# Minibinder design against an InaA family protein

The target was a lipopolysaccharide kinase InaA family protein from Myroides odoratimimus.

Target sequence: MLSSPLKSQISSIDYVYRNIRKSKGLRSFENAERLNNLGINAPHSIAYFEYVSKGALRNSYYISEFIDTDITYRDLAQNQDCPNRERVLEEFVEFSFKLHENGINFLDHSPGNTLIKVREDGSHEFYLVDINRMKFDQEMSFSHRMKNLSHLTTNIQDIEKMATHYAELIGKSSRDVFIKLWLETIKFQYRFYKKKSIKNKVKKMYYQ

Starting binder sequence: MEEEVTIRGKGFPDVKKVNIQPNNKDGRKAARPYKDEETNSLIIIVSKVDEDGDETPVEAIIINLDTGKAKPIEF

The two are predicted to dock like this:
Amino acid sequence: MLSSPLKSQISSIDYVYRNIRKSKGLRSFENAERLNNLGINAPHSIAYFEYVSKGALRNSYYISEFIDTDITYRDLAQNQDCPNRERVLEEFVEFSFKLHENGINFLDHSPGNTLIKVREDGSHEFYLVDINRMKFDQEMSFSHRMKNLSHLTTNIQDIEKMATHYAELIGKSSRDVFIKLWLETIKFQYRFYKKKSIKNKVKKMYYQ
Amino acid sequence: MEEEVTIRGKGFPDVKKVNIQPNNKDGRKAARPYKDEETNSLIIIVSKVDEDGDETPVEAIIINLDTGKAKPIEF
Repeated sequence: MLSSPLKSQISSIDYVYRNIRKSKGLRSFENAERLNNLGINAPHSIAYFEYVSKGALRNSYYISEFIDTDITYRDLAQNQDCPNRERVLEEFVEFSFKLHENGINFLDHSPGNTLIKVREDGSHEFYLVDINRMKFDQEMSFSHRMKNLSHLTTNIQDIEKMATHYAELIGKSSRDVFIKLWLETIKFQYRFYKKKSIKNKVKKMYYQ
Repeated sequence: MEEEVTIRGKGFPDVKKVNIQPNNKDGRKAARPYKDEETNSLIIIVSKVDEDGDETPVEAIIINLDTGKAKPIEF
């Protein structure tokens, strides 16, 4: 019977309805505003618009400030010869730590979603892009923080460098941070490669 | 088919280039806004960007700022 579950079911439907009904454009706009109000760089929001047909959202657009850089974390990860690379990695870790300290879980914290702009004094600015999937007011446990960083790189030396600096910031041993970050990275890679890597390995083995 | 579009925002700054994110599935895209004073419209030219930085227009979005209606046009 549904009296109490009906009230709970209506509340659950309202929650899902609000979150499903918000377009990618609206979420990006709101998240950018909230990030900038917290002092965390995302390109300033300008506008969004939504195409709604027959009561259903068809598409949305988000328009933001253009940040004049072509450099992302992916470019840093792929280019071992970047000037001041170790310091850039440390600054990126500091930026990610600031997200976590502000209770922010950026679900798409991946290599292409942080723009890097070099200041005139040689320091770096980091801007989050593709920010529609972001949770605020999250208690960011050590495990959540390591999982959040687990999509960035598989380079073990970079994982060690980032973990060492993160350990200084959070007040944990470098070993504990490195082990957890590495394990979360492997877990993420296993899930991603499970479908494609097994297919490729079988194909290679069969044709040899 | 024309559809009603609600434009919400803080207004457009006086810049030559903005970032627009509807669909980046087909590679890098750049967007360049242009104001048409006769119609009070914002025209956003969306271009694919190749590895040399050359831009090839693929879509235009015309936004009438008086009505809030937008119309995409593919090239």

Binding was never measured; all structures and outcomes here came from computational prediction.

## The binder's first two strands and nearby loops

Trial 1 combined E4W and K17F. Binder E4, on the first strand, had grazed target E50 and V52, while K17, in a loop, had packed against target F66. The predicted binding outlook was negative, and the starting design remained the current lead. The variant had no reliable pose, so neither aromatic could be singled out as the cause.

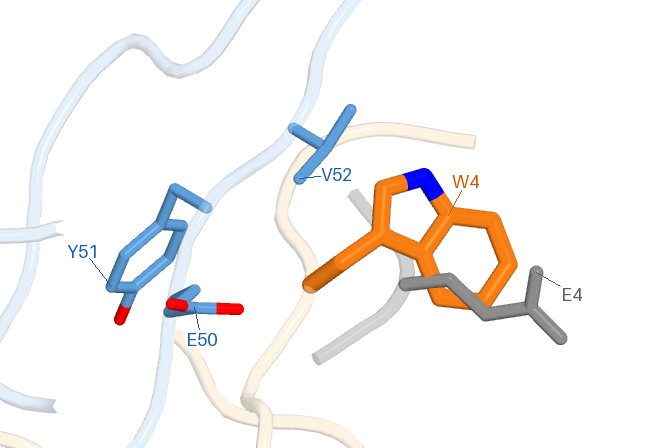
E4W beside target E50, Y51 and V52, with the old side chain in gray, the new one in orange and target residues in blue. Here and below, any dashes link polar atoms that lie close in one sampled model; the discussion ignores those that don't recur across predictions.

Trial 2 made N23F in the loop after the binder's second strand, where the asparagine had only brushed target N59. The variant's predicted affinity rose above that of the current lead, and N23F was kept. The ring packed against target K24, G25, S60 and N132, and its backbone hydrogen-bonded to that of S60. A larger nonpolar side chain probably anchored the loop, outweighing the side-chain hydrogen bonds lost to target S64 and Y61.

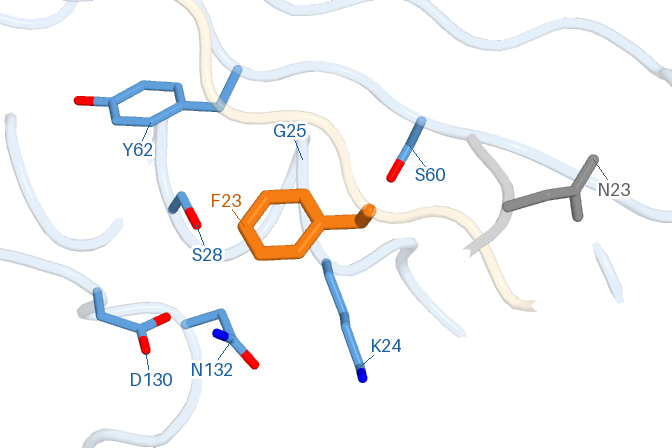
N23F among target K24, G25, S60, Y62 and N132.

Trial 3 paired N19H with F23L. Binder N19 had shared a backbone hydrogen bond with target S64, and F23 had held the contacts just described. Binding was predicted to improve, and both mutations were carried forward. In a shifted pose, H19 kept the backbone bond and packed on target F66. L23 stayed on target K24 and S60, reached Y62 and added a backbone hydrogen bond to K24. Position 23 apparently did not need a ring, though the gain could have come from either mutation.

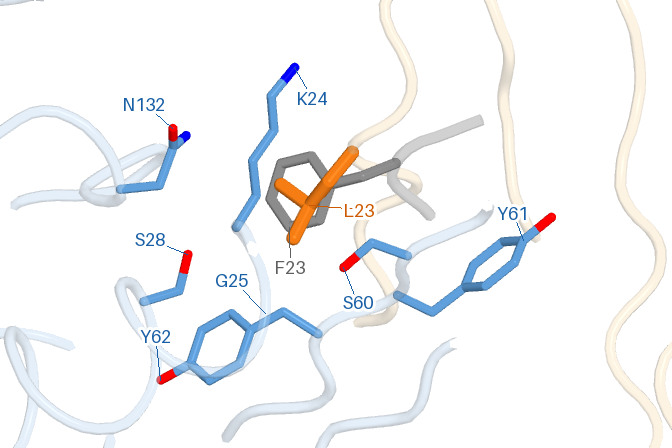
F23L near target K24, S60 and Y62.

## The target strand from A47 to Y51

Trial 4 made E59G on the binder's fifth strand, where the glutamate had hydrogen-bonded to target Y51 and Y61. The computed outlook for binding was strongly negative, and the mutation was dropped. No dependable pose emerged. Glycine offers no side chain to the tyrosine hydroxyls and tends to loosen strands, and either effect may have mattered.

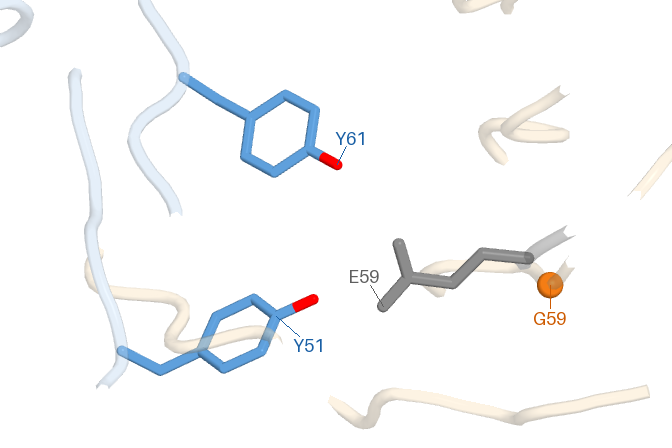
E59G with target Y51 and Y61.

Trial 5 made G9A on the binder's first strand, where the glycine had lain in faint contact with target F29, I46 and A47. Predicted affinity climbed far above that of the current lead, and G9A was kept. The new methyl group packed on target A47 and the pose shifted, with binder E4 and T6 gaining backbone hydrogen bonds to target V52 and E50. Alanine probably filled a small gap and stiffened the strand, letting it pair along more of the target's strand.

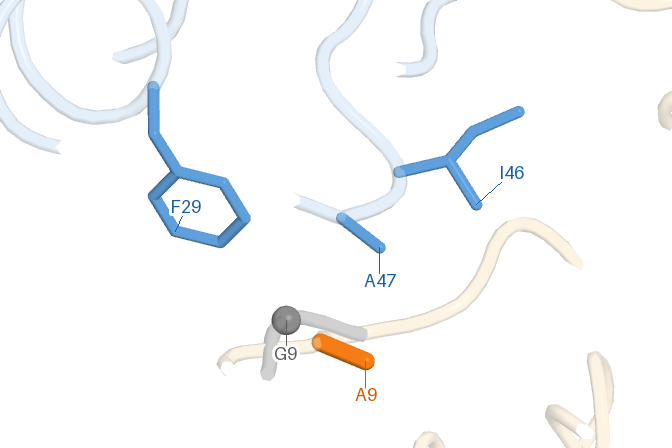
G9A facing target F29, I46 and A47.

Trial 6 combined V5I and I61Q. Binder V5 had packed on target F49 and Y51, and I61, on the fifth strand, on F49. The modelled binding was impaired, and the pair was discarded. I5 touched only Y51, while Q61 stayed against F49 and hydrogen-bonded to Y51. Binder V46 also lost its packing on Y51. A polar amide may have suited this aromatic patch poorly, but this trial alone could not separate the mutations.

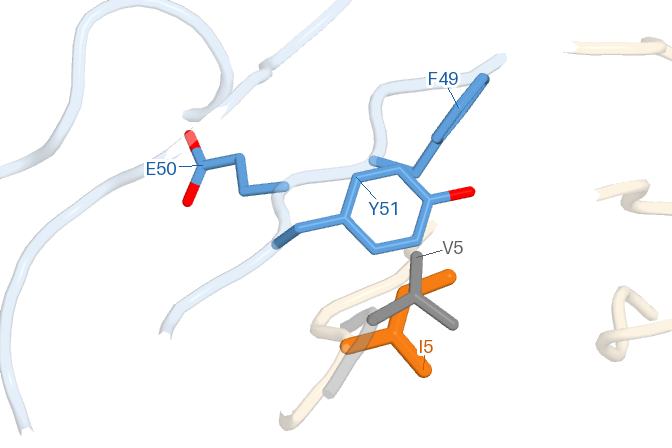
V5I alongside target F49, E50 and Y51.

Trial 7 made V5I alone, again replacing the valine that lay on target F49 and Y51. The predicted binding outlook was neutral, and valine was retained. Isoleucine, also branched and nonpolar, packed on both rings. This suggested that the previous loss came from I61Q, alone or in combination with V5I.

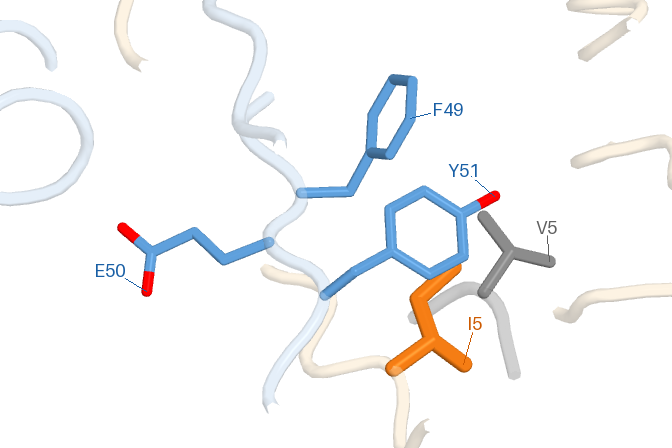
The single mutation V5I with target F49, E50 and Y51.

Trial 8 made V5E at the same contact with target F49 and Y51. The variant's expected affinity sank far below that of the current lead, and it was set aside. Glutamate left F49 and only skimmed target E50 and Y51. The pose moved, and binder F12 lost its packing on target H44 and E65. A carboxylate is costly to bury against aromatic rings, which probably explained why it fared so differently from valine and isoleucine.

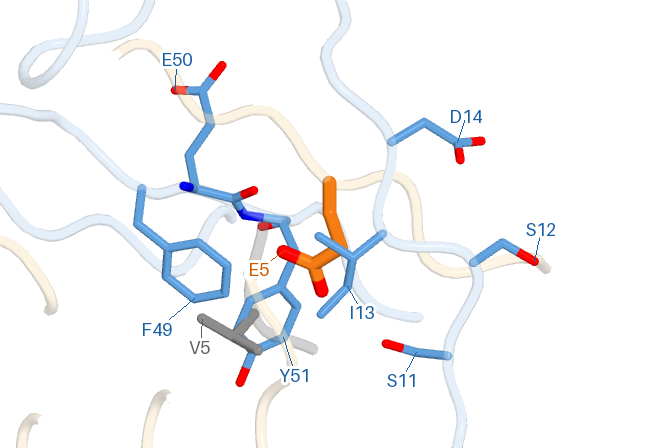
V5E near target F49, E50 and Y51.

## The binder's loops and second strand

Trial 9 paired the loop mutations E3L and K17R. Binder E3 had packed on target Y51, and K17 had both packed on target F66 and bonded to its backbone. Binding was predicted to be severely impaired, and neither was kept. L3 still lay on Y51, while R17 kept only the backbone bond. The first strand also loosened: binder V5 left target Y51, A9 left A47, and R8 lost its salt bridge to E30. Those losses may have driven the result, but could not be traced to either mutation.

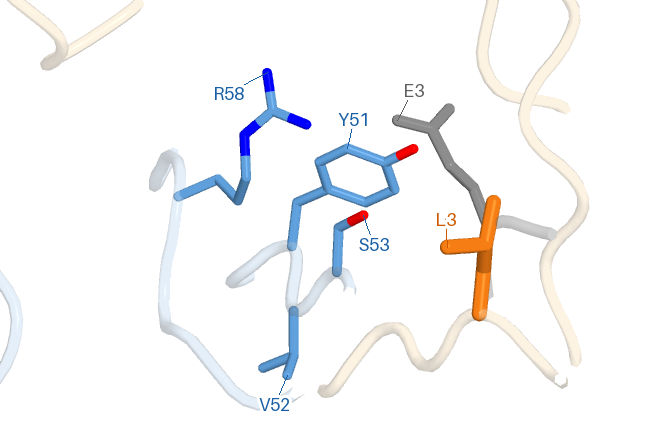
E3L beside target Y51, V52, S53 and R58.

Trial 10 made E2D near the binder's N-terminus, where the glutamate had barely reached target V52 and S53. The computed binding outlook was neutral, and E2 stayed. Aspartate made the same glancing contacts, so this position probably contributed little.

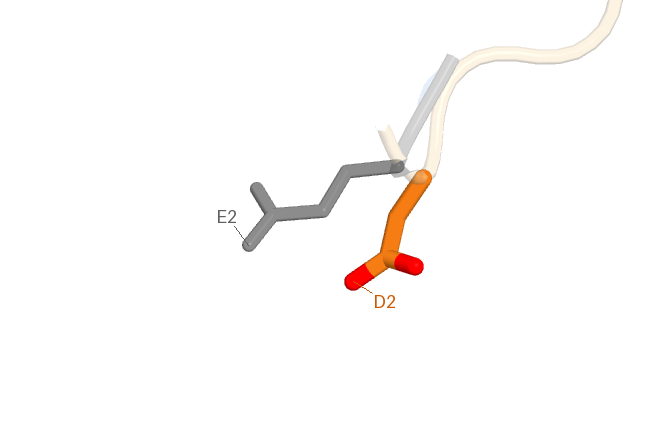
E2D, with no target residue close enough to be drawn.

Trial 11 combined K10R and D26P, both in loops. Binder K10 had packed on target F29, E33 and S45, with a salt bridge to E33 and a backbone bond to I46. Binder D26 had formed a salt bridge with target R58 and a backbone hydrogen bond to N59. Predicted affinity fell far below that of the current lead, and the pair was dropped. R10 kept the salt bridge and backbone bond but packed only on F29, and P26 made no lasting contact. Proline lacks both a charge and a backbone NH, making it a plausible cause, though arginine was never tested alone.

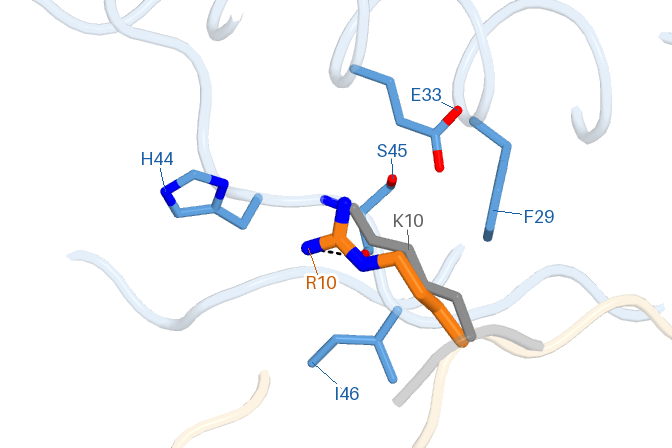
K10R among target F29, E33, S45 and I46.

Trial 12 made V18N and Q21V on the binder's second strand. V18 had packed on target I46 and I63, while Q21 had paired with the backbone of target Y62 and hydrogen-bonded to D130. The modelled binding was heavily impaired, and both were discarded. No pose could be trusted. A polar group against the isoleucines may have been costly, as may the lost bond to D130, but the effects were not separable.

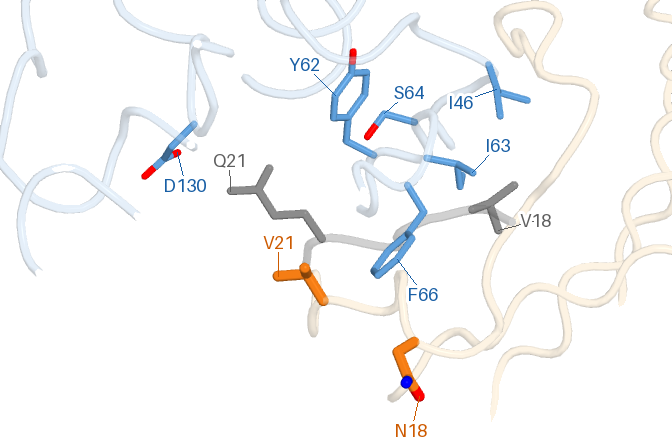
V18N and Q21V with target I46, Y62, I63 and D130.

Trial 13 made L65A in a binder loop, where the leucine had only grazed target I46. The predicted binding outlook was strongly negative, and leucine was retained. Alanine had no stable target contact, and binder F12 lost target H44 and E65 while binder V15 lost I46. The leucine's own contact seemed too slight to explain this; it may have supported the loop carrying F12 and V15.

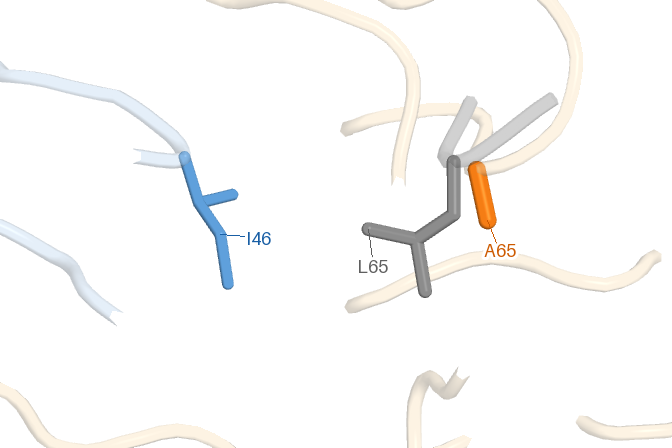
L65A near target I46.

## Polar contacts around target Y51, S60 and D130

Trial 14 combined K29Q and E59Q. Binder K29, on the third strand, had packed on target Y51 and N59, and binder E59 had packed on Y51 and hydrogen-bonded to it. Expected affinity stayed about level with the current lead, which was unchanged. Q29 traded Y51 for packing and a hydrogen bond with target Y61, while Q59 kept the glutamate's contacts. Uncharged polar side chains apparently served about as well here.

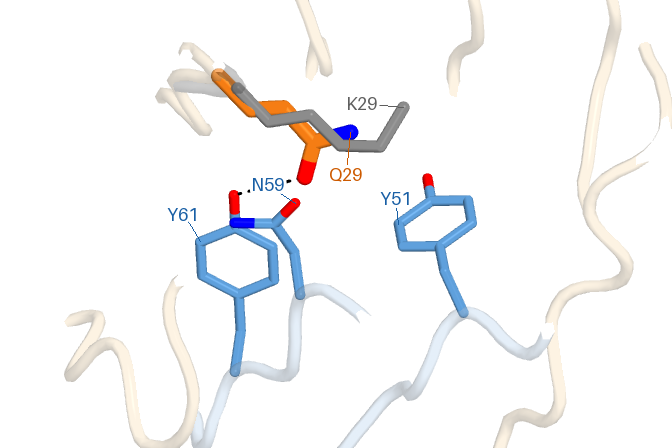
K29Q with target Y51, N59 and Y61.

Trial 15 made Q21M, replacing the binder glutamine that had bonded to target D130 and the backbone of Y62. Predicted binding was essentially unchanged, and Q21 stayed. Methionine kept the backbone pairing and packed on D130. The side-chain hydrogen bond therefore looked dispensable, which made V18N the likelier problem in trial 12, although valine at 21 might behave differently.

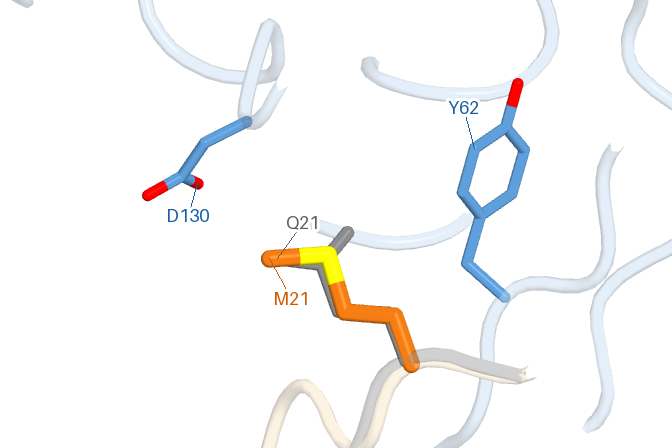
Q21M beside target Y62 and D130.

Trial 16 paired K17M with N24D. Binder K17 had held its packing and backbone bond with target F66, and binder N24 had packed on target L57 and N59 and hydrogen-bonded to S60. The modelled binding outlook was neutral, and neither was adopted. M17 preserved the lysine's contacts, while D24 gained a salt bridge to target K24 and further bonds to S60. The contacts did not explain the lack of a gain; the cost of taking a charge out of water may have offset them.

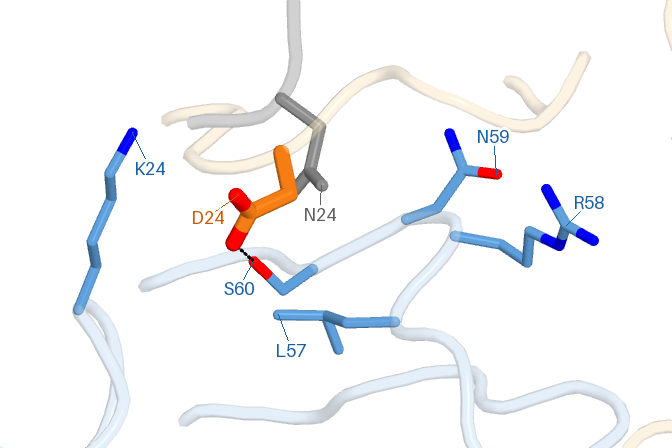
Binder N24D near target K24, L57, N59 and S60.

Trial 17 made E59Q alone, where the binder's glutamate had packed on and hydrogen-bonded to target Y51. Predicted affinity remained about level with the current lead, and E59 stayed. Glutamine kept both interactions. Set against E59G, this suggested that the position needed a side chain but not a charge.

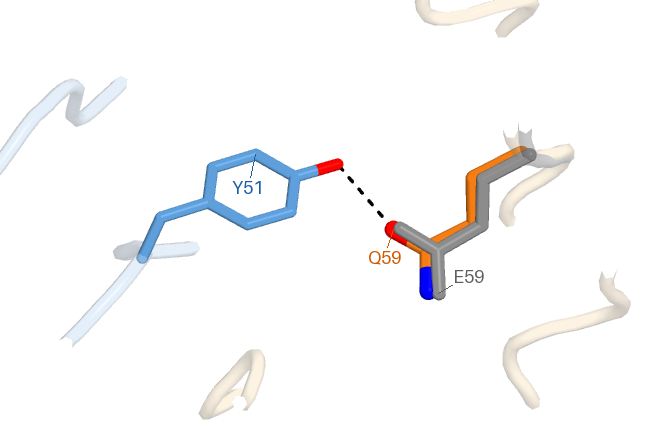
E59Q with target Y51.

## The whole interface

The best design came from trial 5 and carried G9A, N19H and N23L. It had a confidently modelled interface and was predicted to bind far better than the starting design.

Final binder sequence: MEEEVTIRAKGFPDVKKVHIQPLNKDGRKAARPYKDEETNSLIIIVSKVDEDGDETPVEAIIINLDTGKAKPIEF

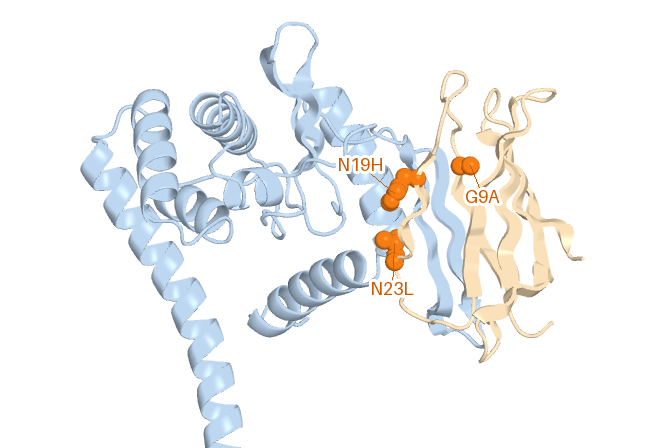
The final complex, with the target in pale blue, the binder in pale orange and side chains that differ from the start as orange spheres.

The predictions favored backbone pairing along two stretches of the target: binder residues 4 to 10 with target I46 to V52, and binder residues 17 to 23 with target S60 to F66. Between them, they favored nonpolar cover, with valine or isoleucine at binder position 5 and isoleucine at 61 against target F49, and valine at 18 against target I46 and I63. Alanine at 9 suited target A47, a sizeable nonpolar residue at 23 suited the area around target K24 and S60, and leucine at 65 appeared to help indirectly.

Among polar positions, the predictions favored glutamate or glutamine at binder 59 for target Y51. The best design also retained binder K10 and D26 opposite target E33 and R58, while binder positions 2, 17, 21, 24 and 29 tolerated at least one substitution without a predicted gain. The clearest things to avoid were glycine at 9 or 59, a negative charge at 5 and alanine at 65. Polar residues at 18 or 61 and proline at 26 also looked unfavorable, but were tested only alongside other mutations.